# Editing a nanobody against a NUDIX domain protein

The target is a NUDIX domain-containing protein from Lactobacillales, and the sequence used may be just one domain of it.

Target sequence: MRARVIIYNPKLDSILLIHRKKNGRDYWVIPGGGAKNQETPTQTAIREIKEELDLDFVPQELSSIFEIAEEDEVQKVFLLKPI

Starting nanobody: QVQLVESGGGLVQAGGSLRLSCAASGRTSSLFLMGWFRQAQGKEREFVATIMVVVGFRYYTNSVKGRFTISRDDATNTVYLQMNSLKPEDTAIYYCAALRLSRLIITPDYDEYDYWGQGTQVTVSS

A model of the two together, with the target as the first chain:
Amino acid sequence: MRARVIIYNPKLDSILLIHRKKNGRDYWVIPGGGAKNQETPTQTAIREIKEELDLDFVPQELSSIFEIAEEDEVQKVFLLKPI
Amino acid sequence: QVQLVESGGGLVQAGGSLRLSCAASGRTSSLFLMGWFRQAQGKEREFVATIMVVVGFRYYTNSVKGRFTISRDDATNTVYLQMNSLKPEDTAIYYCAALRLSRLIITPDYDEYDYWGQGTQVTVSS
């Protein structure tokens, strides 16, 4: 299971992405990653965003917006709402 | 399956404006990005602009930034490309493209896009 978090700043009309470069190709990914140690999707989201972006938030700031089940993997996608 | 239909192309004088439309139909809830590519005669298809369907994030190639604006109407699943200050170099077939939700990437690479329209011709005369 993987969790992804869309981090939208409405004041700047912008989204926080991770820039990747692989084999000369640029692309941008929604931050997140795989679950560890039987984490819930919410726990995975909080841990991954702290690791990748050094951002803290509480579970109440997340809204689940959709789920993707493809191949051998389920991805939970959240929207981070500022309160 | 998703079908994409472009419209709004035509002939325009340099410095003029055109608005392209791309109507999406079918399984449109499966889309993550919708965007525009263009192909001038004798050249490879190049990225123009893309919009993220979920939150309206927009990404442009440098040569059109400040002149072109991509937008989306959620109610109609239609994406627009407002092209201002057109130059002869903008002459091309403009293609609508879409990338599936399962991809969860933002990319200018045409090889990554799953669905394509038939294209609409834009000709900018001097």
């Amino acid at each position: 299971m993987r969790a992804r978090v869309i981090i939208y700043n409405p004041k700047l009309d912008s989204i926080l992405l991770i820039h990747r470069k692989k084999n000369g190709r640029d692309y941008w990914v929604i931050p997140g990653g795989g679950a560890k140690n039987q984490e819930t999707p919410t726990q995975t989201a909080i841990r991954e965003i702290k690791e990748e972006l050094d951002l803290d938030f509480v579970p109440q700031e997340l809204s689940s917006i959709f789920e993707i089940a493809e191949e051998d993997e389920v991805q939970k996608v959240f929207l981070l709402k500022p309160i | 399956q998703v079908q994409l239909v472009e419209s709004g192309g035509g002939l325009v004088q340099a410095g003029g404006s055109l608005r392209l439309s791309c109507a999406a139909s079918g399984r449109t809830s499966s889309l993550f990005l919708m965007g525009w590519f263009r192909q001038a005669q004798g050249k490879e298809r190049e990225f123009v602009a893309t919009i993220m369907v979920v939150v309206g994030f927009r990404y442009y190639t440098n040569s059109v930034k400040g002149r072109f604006t991509i937008s989306r109407d959620d109610a109609t699943n239609t994406v627009y490309l407002q092209m201002n200050s057109l130059k002869p170099e903008d002459t091309a077939i403009y293609y609508c493209a879409a990338l599936r939700l399962s991809r969860l990437i933002i990319t200018p690479d045409y090889d990554e896009y799953d669905y394509w329209g038939q294209g609409t011709q834009v000709t900018v005369s001097s």

The site lies mostly on β-strands, where the target's hydrophobic Ile15, Leu17, Trp28, Phe66 and Ile68 are joined by its charged Asp13, Arg25 and Glu70. The nanobody approaches mainly through its CDR2 and CDR3 loops. Numbering is sequential along each chain, without an antibody scheme.

Every structure and binding effect here is computed, and none is measured. Each variant edits the template, meaning the best nanobody so far, and is compared with it.

## 1. Ser102 to Asn

Following Ser102 to Asn, the target is predicted to be bound about as well as by the template. In CDR3, both side chains touch and hydrogen-bond to the target's Glu70, so one small polar group seems to stand in for another. The template keeps Ser.

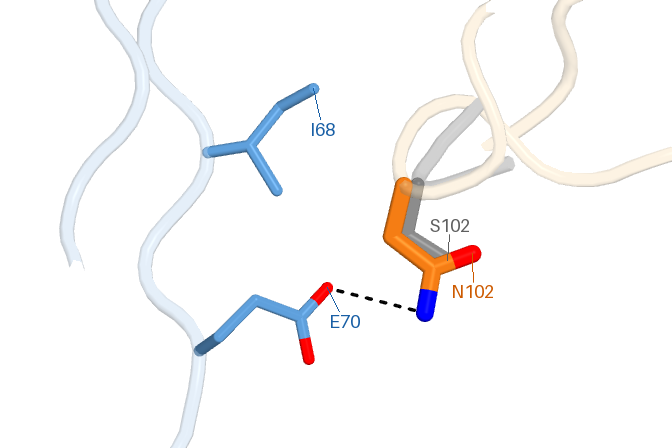
Ser102 to Asn beside the target's Ile68 and Glu70, with the old side chain gray, the new one orange and target residues blue. Each close-up shows one of several predicted models, with close polar atoms joined by dashes; only those that persist from model to model count as bonds in the text.

## 2. Ser102 to Phe

With Ser102 to Phe, binding is expected to stay roughly level. The ring rests against the target's Glu70 and Glu71 but cannot hydrogen-bond, suggesting that serine's bond is dispensable. The binder's Val55 also leaves the target's Ile6. Ser stays.

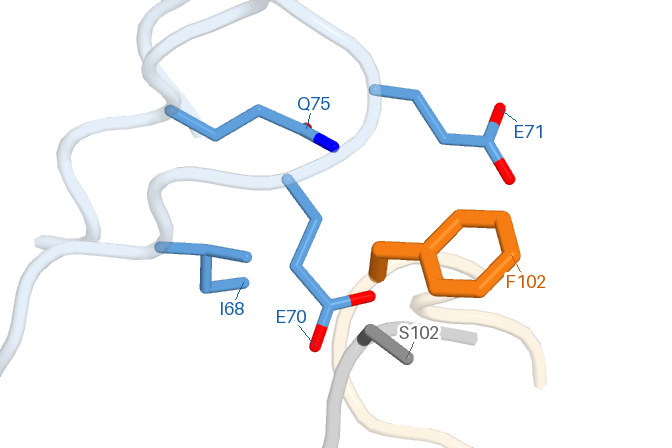
Ser102 to Phe with the target's Ile68, Glu70, Glu71 and Gln75.

## 3. Tyr59 to Pro, Leu101 to Ile, Ser102 to Ala

Under these three edits, predicted affinity holds about steady. In CDR2, Pro59 gives up tyrosine's contact with the target's Trp28. In CDR3, Ile101 meets the target's Phe66 and Ile68 as leucine does, while Ala102 touches its Glu70 without a hydrogen bond. The set seems tolerated, though opposing effects could cancel, and the template is unchanged.

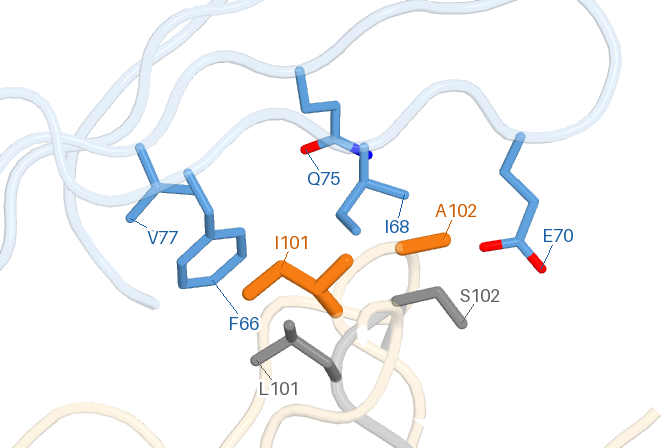
Leu101 to Ile and Ser102 to Ala near the target's Phe66, Ile68 and Glu70.

## 4. Ser102 to Asp

Following Ser102 to Asp, the model has the target bound far better. The side chain trades its hydrogen bond to the target's Glu70 for contact with the target's Ile68. An acid beside a hydrophobic residue and another acid is hardly an obvious match, and the contacts do not explain the gain. Asp102 enters the template.

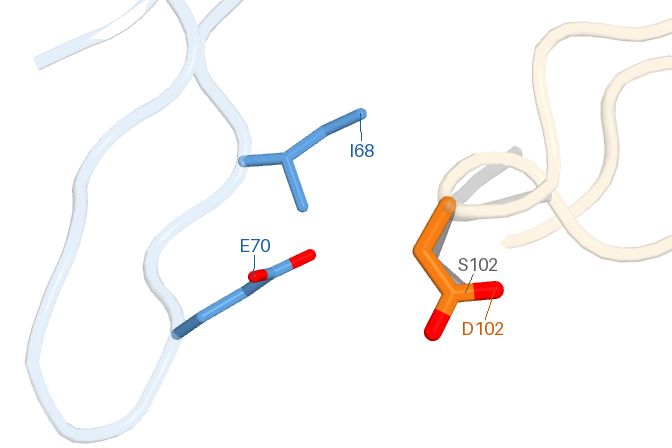
Ser102 to Asp with the target's Ile68 and Glu70.

## 5. Asp102 to Tyr

Once Asp102 becomes Tyr, binding is expected to decrease sharply. The ring lies against the target's Glu71 instead of its Ile68. The binder's Leu104 also loses the target's Phe66, and its Asp109 loses a salt bridge to the target's Arg25. Since Phe roughly matches Ser here, the drop may chiefly reflect losing aspartate's advantage. Asp stays.

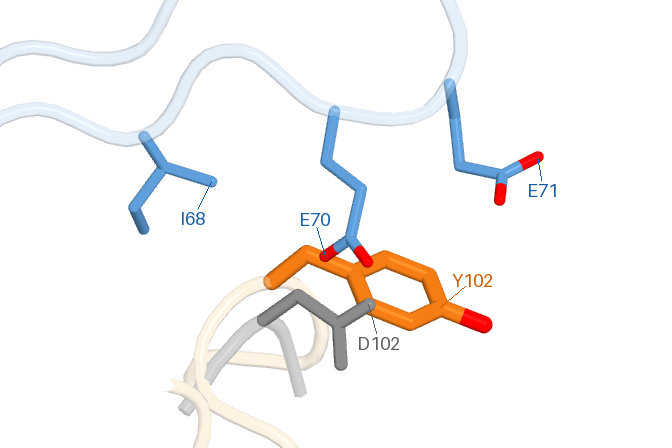
Asp102 to Tyr with the target's Ile68, Glu70 and Glu71.

## 6. Phe32 to Ile, Asp109 to Glu, Asp111 to Gln

Under these edits, computed affinity changes little. In CDR1, Ile32 only grazes the target's Ile30, which phenylalanine contacts more fully. Both CDR3 replacements still touch the target's Arg25 but lose their salt bridges to it. The binder's Glu109 and Thr107 gain hydrogen bonds to the backbone of the target's Asp26, which may compensate, although Glu109 nears that residue's negative charge. None of the edits is kept.

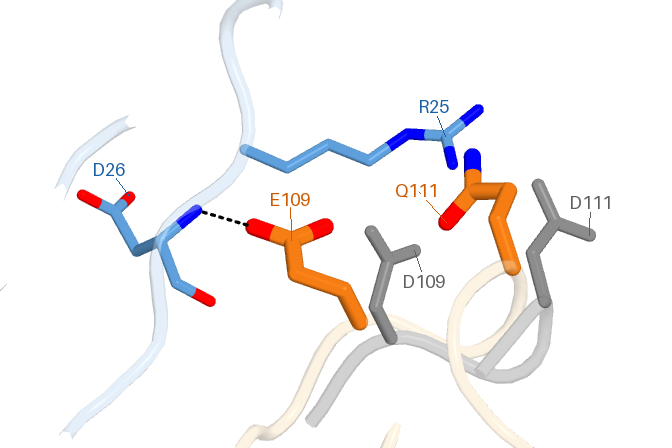
Asp109 to Glu and Asp111 to Gln beside the target's Arg25 and Asp26.

## 7. Phe57 to Thr

Following Phe57 to Thr, the target is predicted to be bound far worse. The CDR2 ring covers the target's Tyr8, Asp13 and Ile15, whereas the variant cannot be placed reliably enough to read its contacts. Threonine is probably too small and polar to cover this patch. Phe stays.

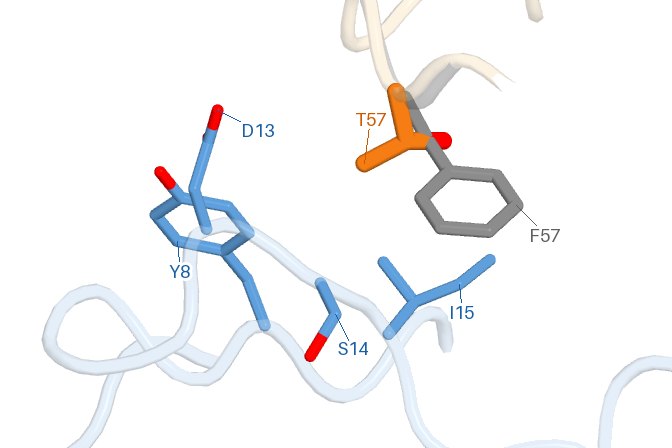
Phe57 to Thr with the target's Tyr8, Asp13, Ser14 and Ile15.

## 8. Leu104 to Met

With Leu104 to Met, binding is expected to decrease. Leucine, in CDR3, sits against the target's Phe66 and Ile68. Methionine loses Phe66 but reaches the target's Arg4, Ile30 and Val77, and adds a backbone hydrogen bond to Ile30. Leucine's branched, less flexible shape may matter more than the extra contacts, and it remains in the template.

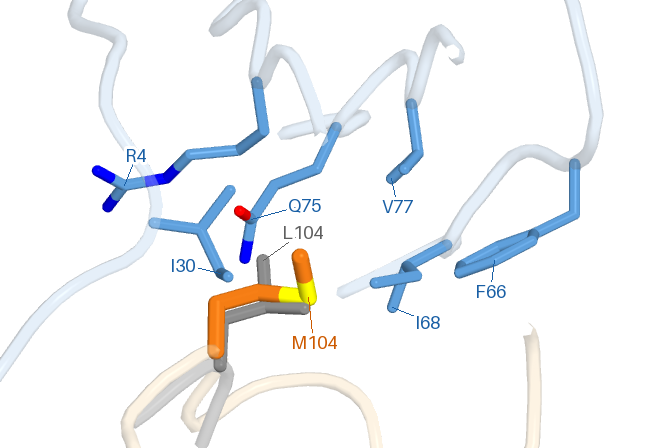
Leu104 to Met among the target's Arg4, Ile30, Phe66, Ile68 and Val77.

## 9. Phe57 to Trp

Under Phe57 to Trp, predicted affinity goes up. The larger ring keeps the target's Tyr8, Asp13 and Ile15 and extends to its Ser14 and Leu17, while the binder's Ile106 gains side-chain contact with the target's Trp28. Taken with the threonine result, this suggests that the patch rewards broad aromatic cover. Trp57 is carried forward.

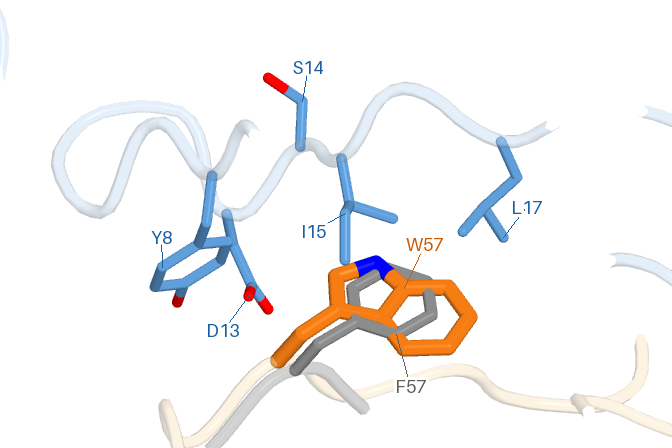
Phe57 to Trp with the target's Tyr8, Asp13, Ser14, Ile15 and Leu17.

## 10. Arg58 to Tyr, Ile105 to Leu, Asp111 to Ser

Following these edits, the model has the target bound far worse. Tyr58 in CDR2 and Ser111 in CDR3 offer only hydrogen bonds in place of salt bridges to the target's Asp13 and Arg25, respectively. Leu105 leaves the target's Tyr27 and merely brushes its Trp28 and Val29. Variant 6 loses both bridges at little net cost, so charge alone may not explain the fall. All three edits are dropped.

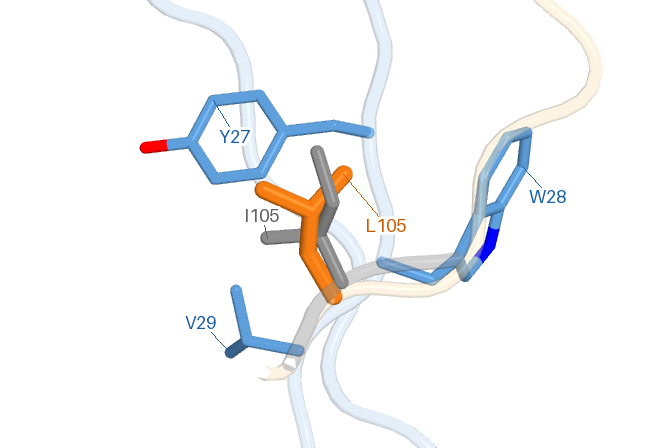
Ile105 to Leu with the target's Tyr27, Trp28 and Val29.

## 11. Leu104 to Phe, Ile105 to Arg, Glu112 to Ala

Once these CDR3 edits are made, binding is expected to decrease greatly. Phe104 loses the target's Phe66 while reaching its Arg4, Ile30, Gln75 and Val77. Arg105 keeps contact with the target's Tyr27, but Ala112 cannot retain the salt bridge to its Arg25. Extra bulk and lost charge pairing are both plausible causes. The template stands.

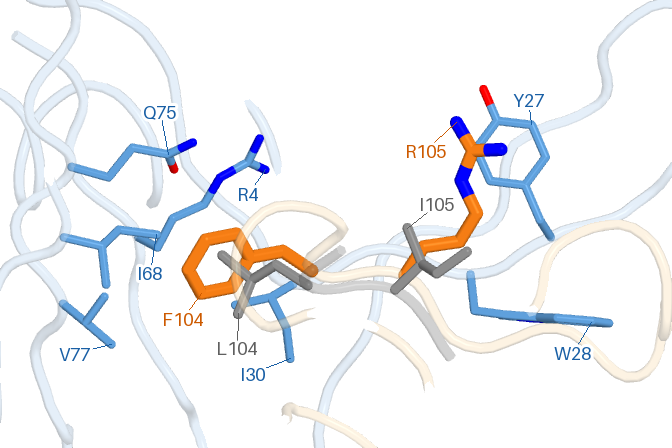
Leu104 to Phe and Ile105 to Arg near the target's Arg4, Tyr27, Ile30 and Ile68.

## 12. Val53 to Leu, Ile105 to Tyr, Ile106 to Phe

Under these edits, computed affinity rises. Position 53 in CDR2 makes no lasting target contact before or after. Tyr105 keeps the target's Tyr27 and adds its Val29. Phe106 gives up the target's Leu17 but retains side-chain contact and a backbone hydrogen bond with its Trp28. The rings may cover this strand better, though no edit can be credited alone. All three join the template.

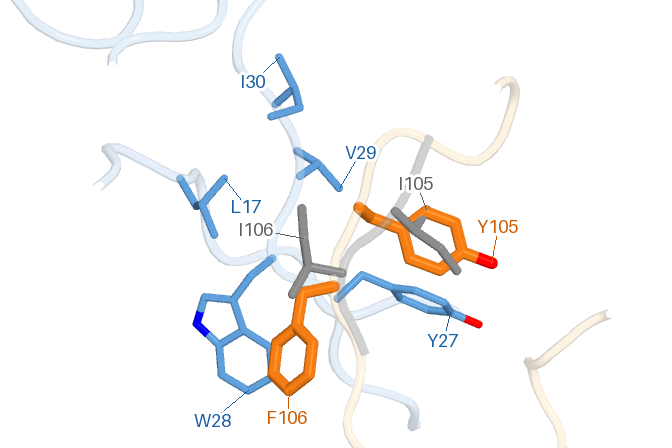
Ile105 to Tyr and Ile106 to Phe along the target's Tyr27, Trp28 and Val29.

## 13. Phe106 to Leu

Following Phe106 to Leu, the target is predicted to be bound worse. The backbone hydrogen bond to the target's Trp28 survives, but side-chain contact disappears, as does the bridge from the binder's Asp109 to the target's Arg25. Contact between the two aromatic rings probably helps seat CDR3. Phe stays.

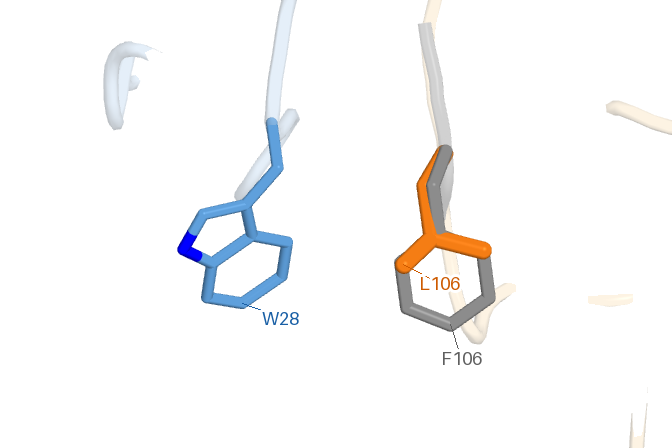
Phe106 to Leu beside the target's Trp28.

## 14. Tyr105 to Gln

With Tyr105 to Gln, binding is expected to stay about level. Glutamine touches the target's Tyr27 and Val29 as tyrosine does, though the binder's Glu112 loses a hydrogen bond to that Tyr27. A ring appears unnecessary here. The template keeps Tyr.

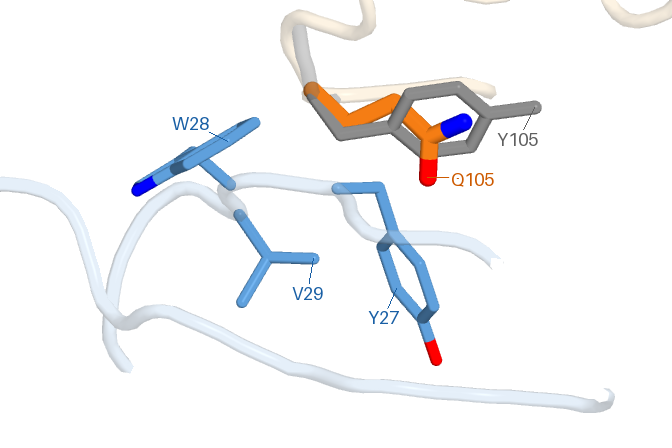
Tyr105 to Gln with the target's Tyr27, Trp28 and Val29.

## 15. Val54 to Ser, Val55 to Ile, Asp102 to Ser

Under these edits, predicted affinity goes down. In CDR2, Ser54 keeps the target's Phe66 and Ile55 keeps its Tyr8, but both lose its Ile6. Ser102 only skims the target's Ile68 and Glu70. Undoing the edit from variant 4 likely contributes, although the thinner hydrophobic contact may too. None is carried forward.

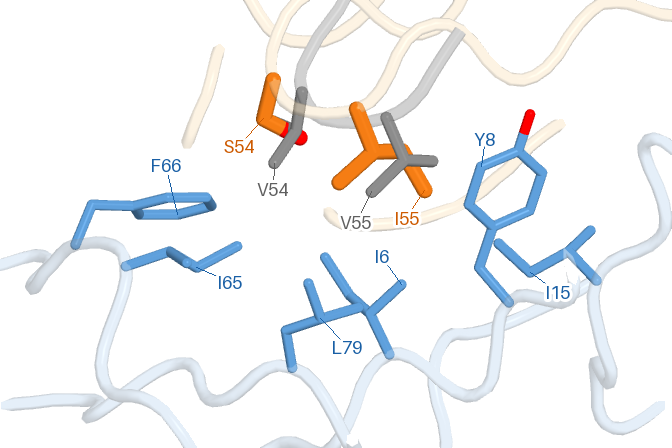
Val54 to Ser and Val55 to Ile near the target's Ile6, Tyr8 and Phe66.

## 16. Leu104 to Phe, Phe106 to Val, Asp109 to Met

Following these edits, the model has the target bound far worse. Phe104 keeps the contacts leucine now makes and adds the target's Gln75. Val106 retains only the backbone bond to the target's Trp28, and uncharged Met109 forfeits the salt bridge to its Arg25. The loss at 106 echoes variant 13, but any of the edits could contribute. The template is unchanged.

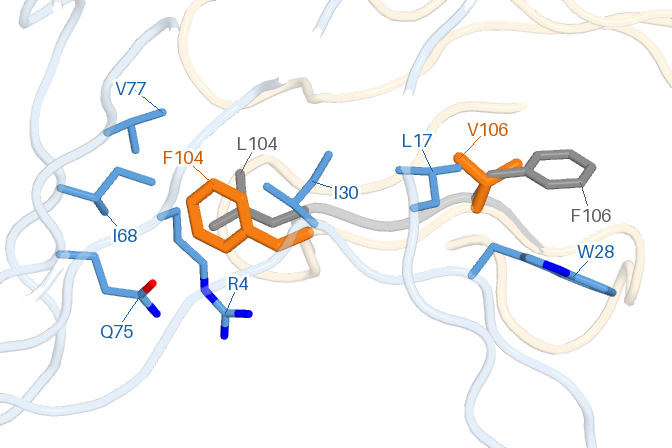
Leu104 to Phe and Phe106 to Val near the target's Arg4, Trp28, Ile30 and Ile68.

## What this target wants

The best design is variant 12, carrying Val53 to Leu, Phe57 to Trp, Ser102 to Asp, Ile105 to Tyr and Ile106 to Phe. Its interface is modelled with confidence, and it is predicted to bind far better than the start.

Final nanobody: QVQLVESGGGLVQAGGSLRLSCAASGRTSSLFLMGWFRQAQGKEREFVATIMLVVGWRYYTNSVKGRFTISRDDATNTVYLQMNSLKPEDTAIYYCAALRLDRLYFTPDYDEYDYWGQGTQVTVSS

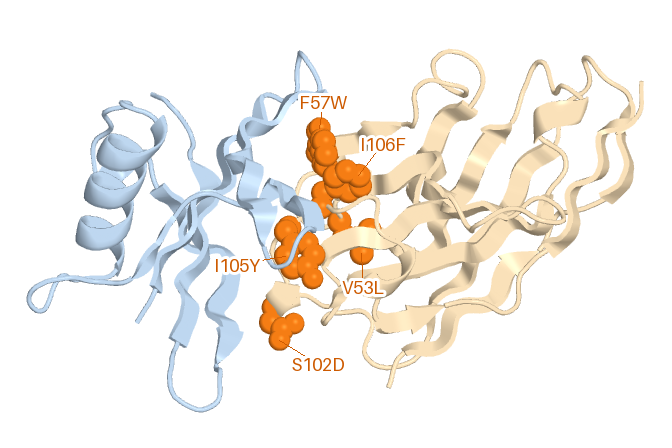
The final complex, with the target pale blue, the binder pale orange and side chains that differ from the start as orange spheres.

The predictions favor a large aromatic at binder position 57, with Trp spanning the target's Tyr8, Ile15 and Leu17. They favor Phe at 106 against the target's Trp28, and Leu at 104 among its Ile30, Phe66, Ile68 and Val77. At 102 they strongly prefer Asp, despite the target's nearby Glu70, for reasons the contacts leave open. Position 105 accepts Tyr or Gln.

Evidence is weaker for the binder's valines at 54 and 55, against the target's Ile6, and its acids at 109, 111 and 112, around the target's Arg25, because these are only edited in groups. The predictions argue against shrinking 57 or 106, replacing Asp102, or putting Met, and probably Phe, at 104 for the sake of extra contacts.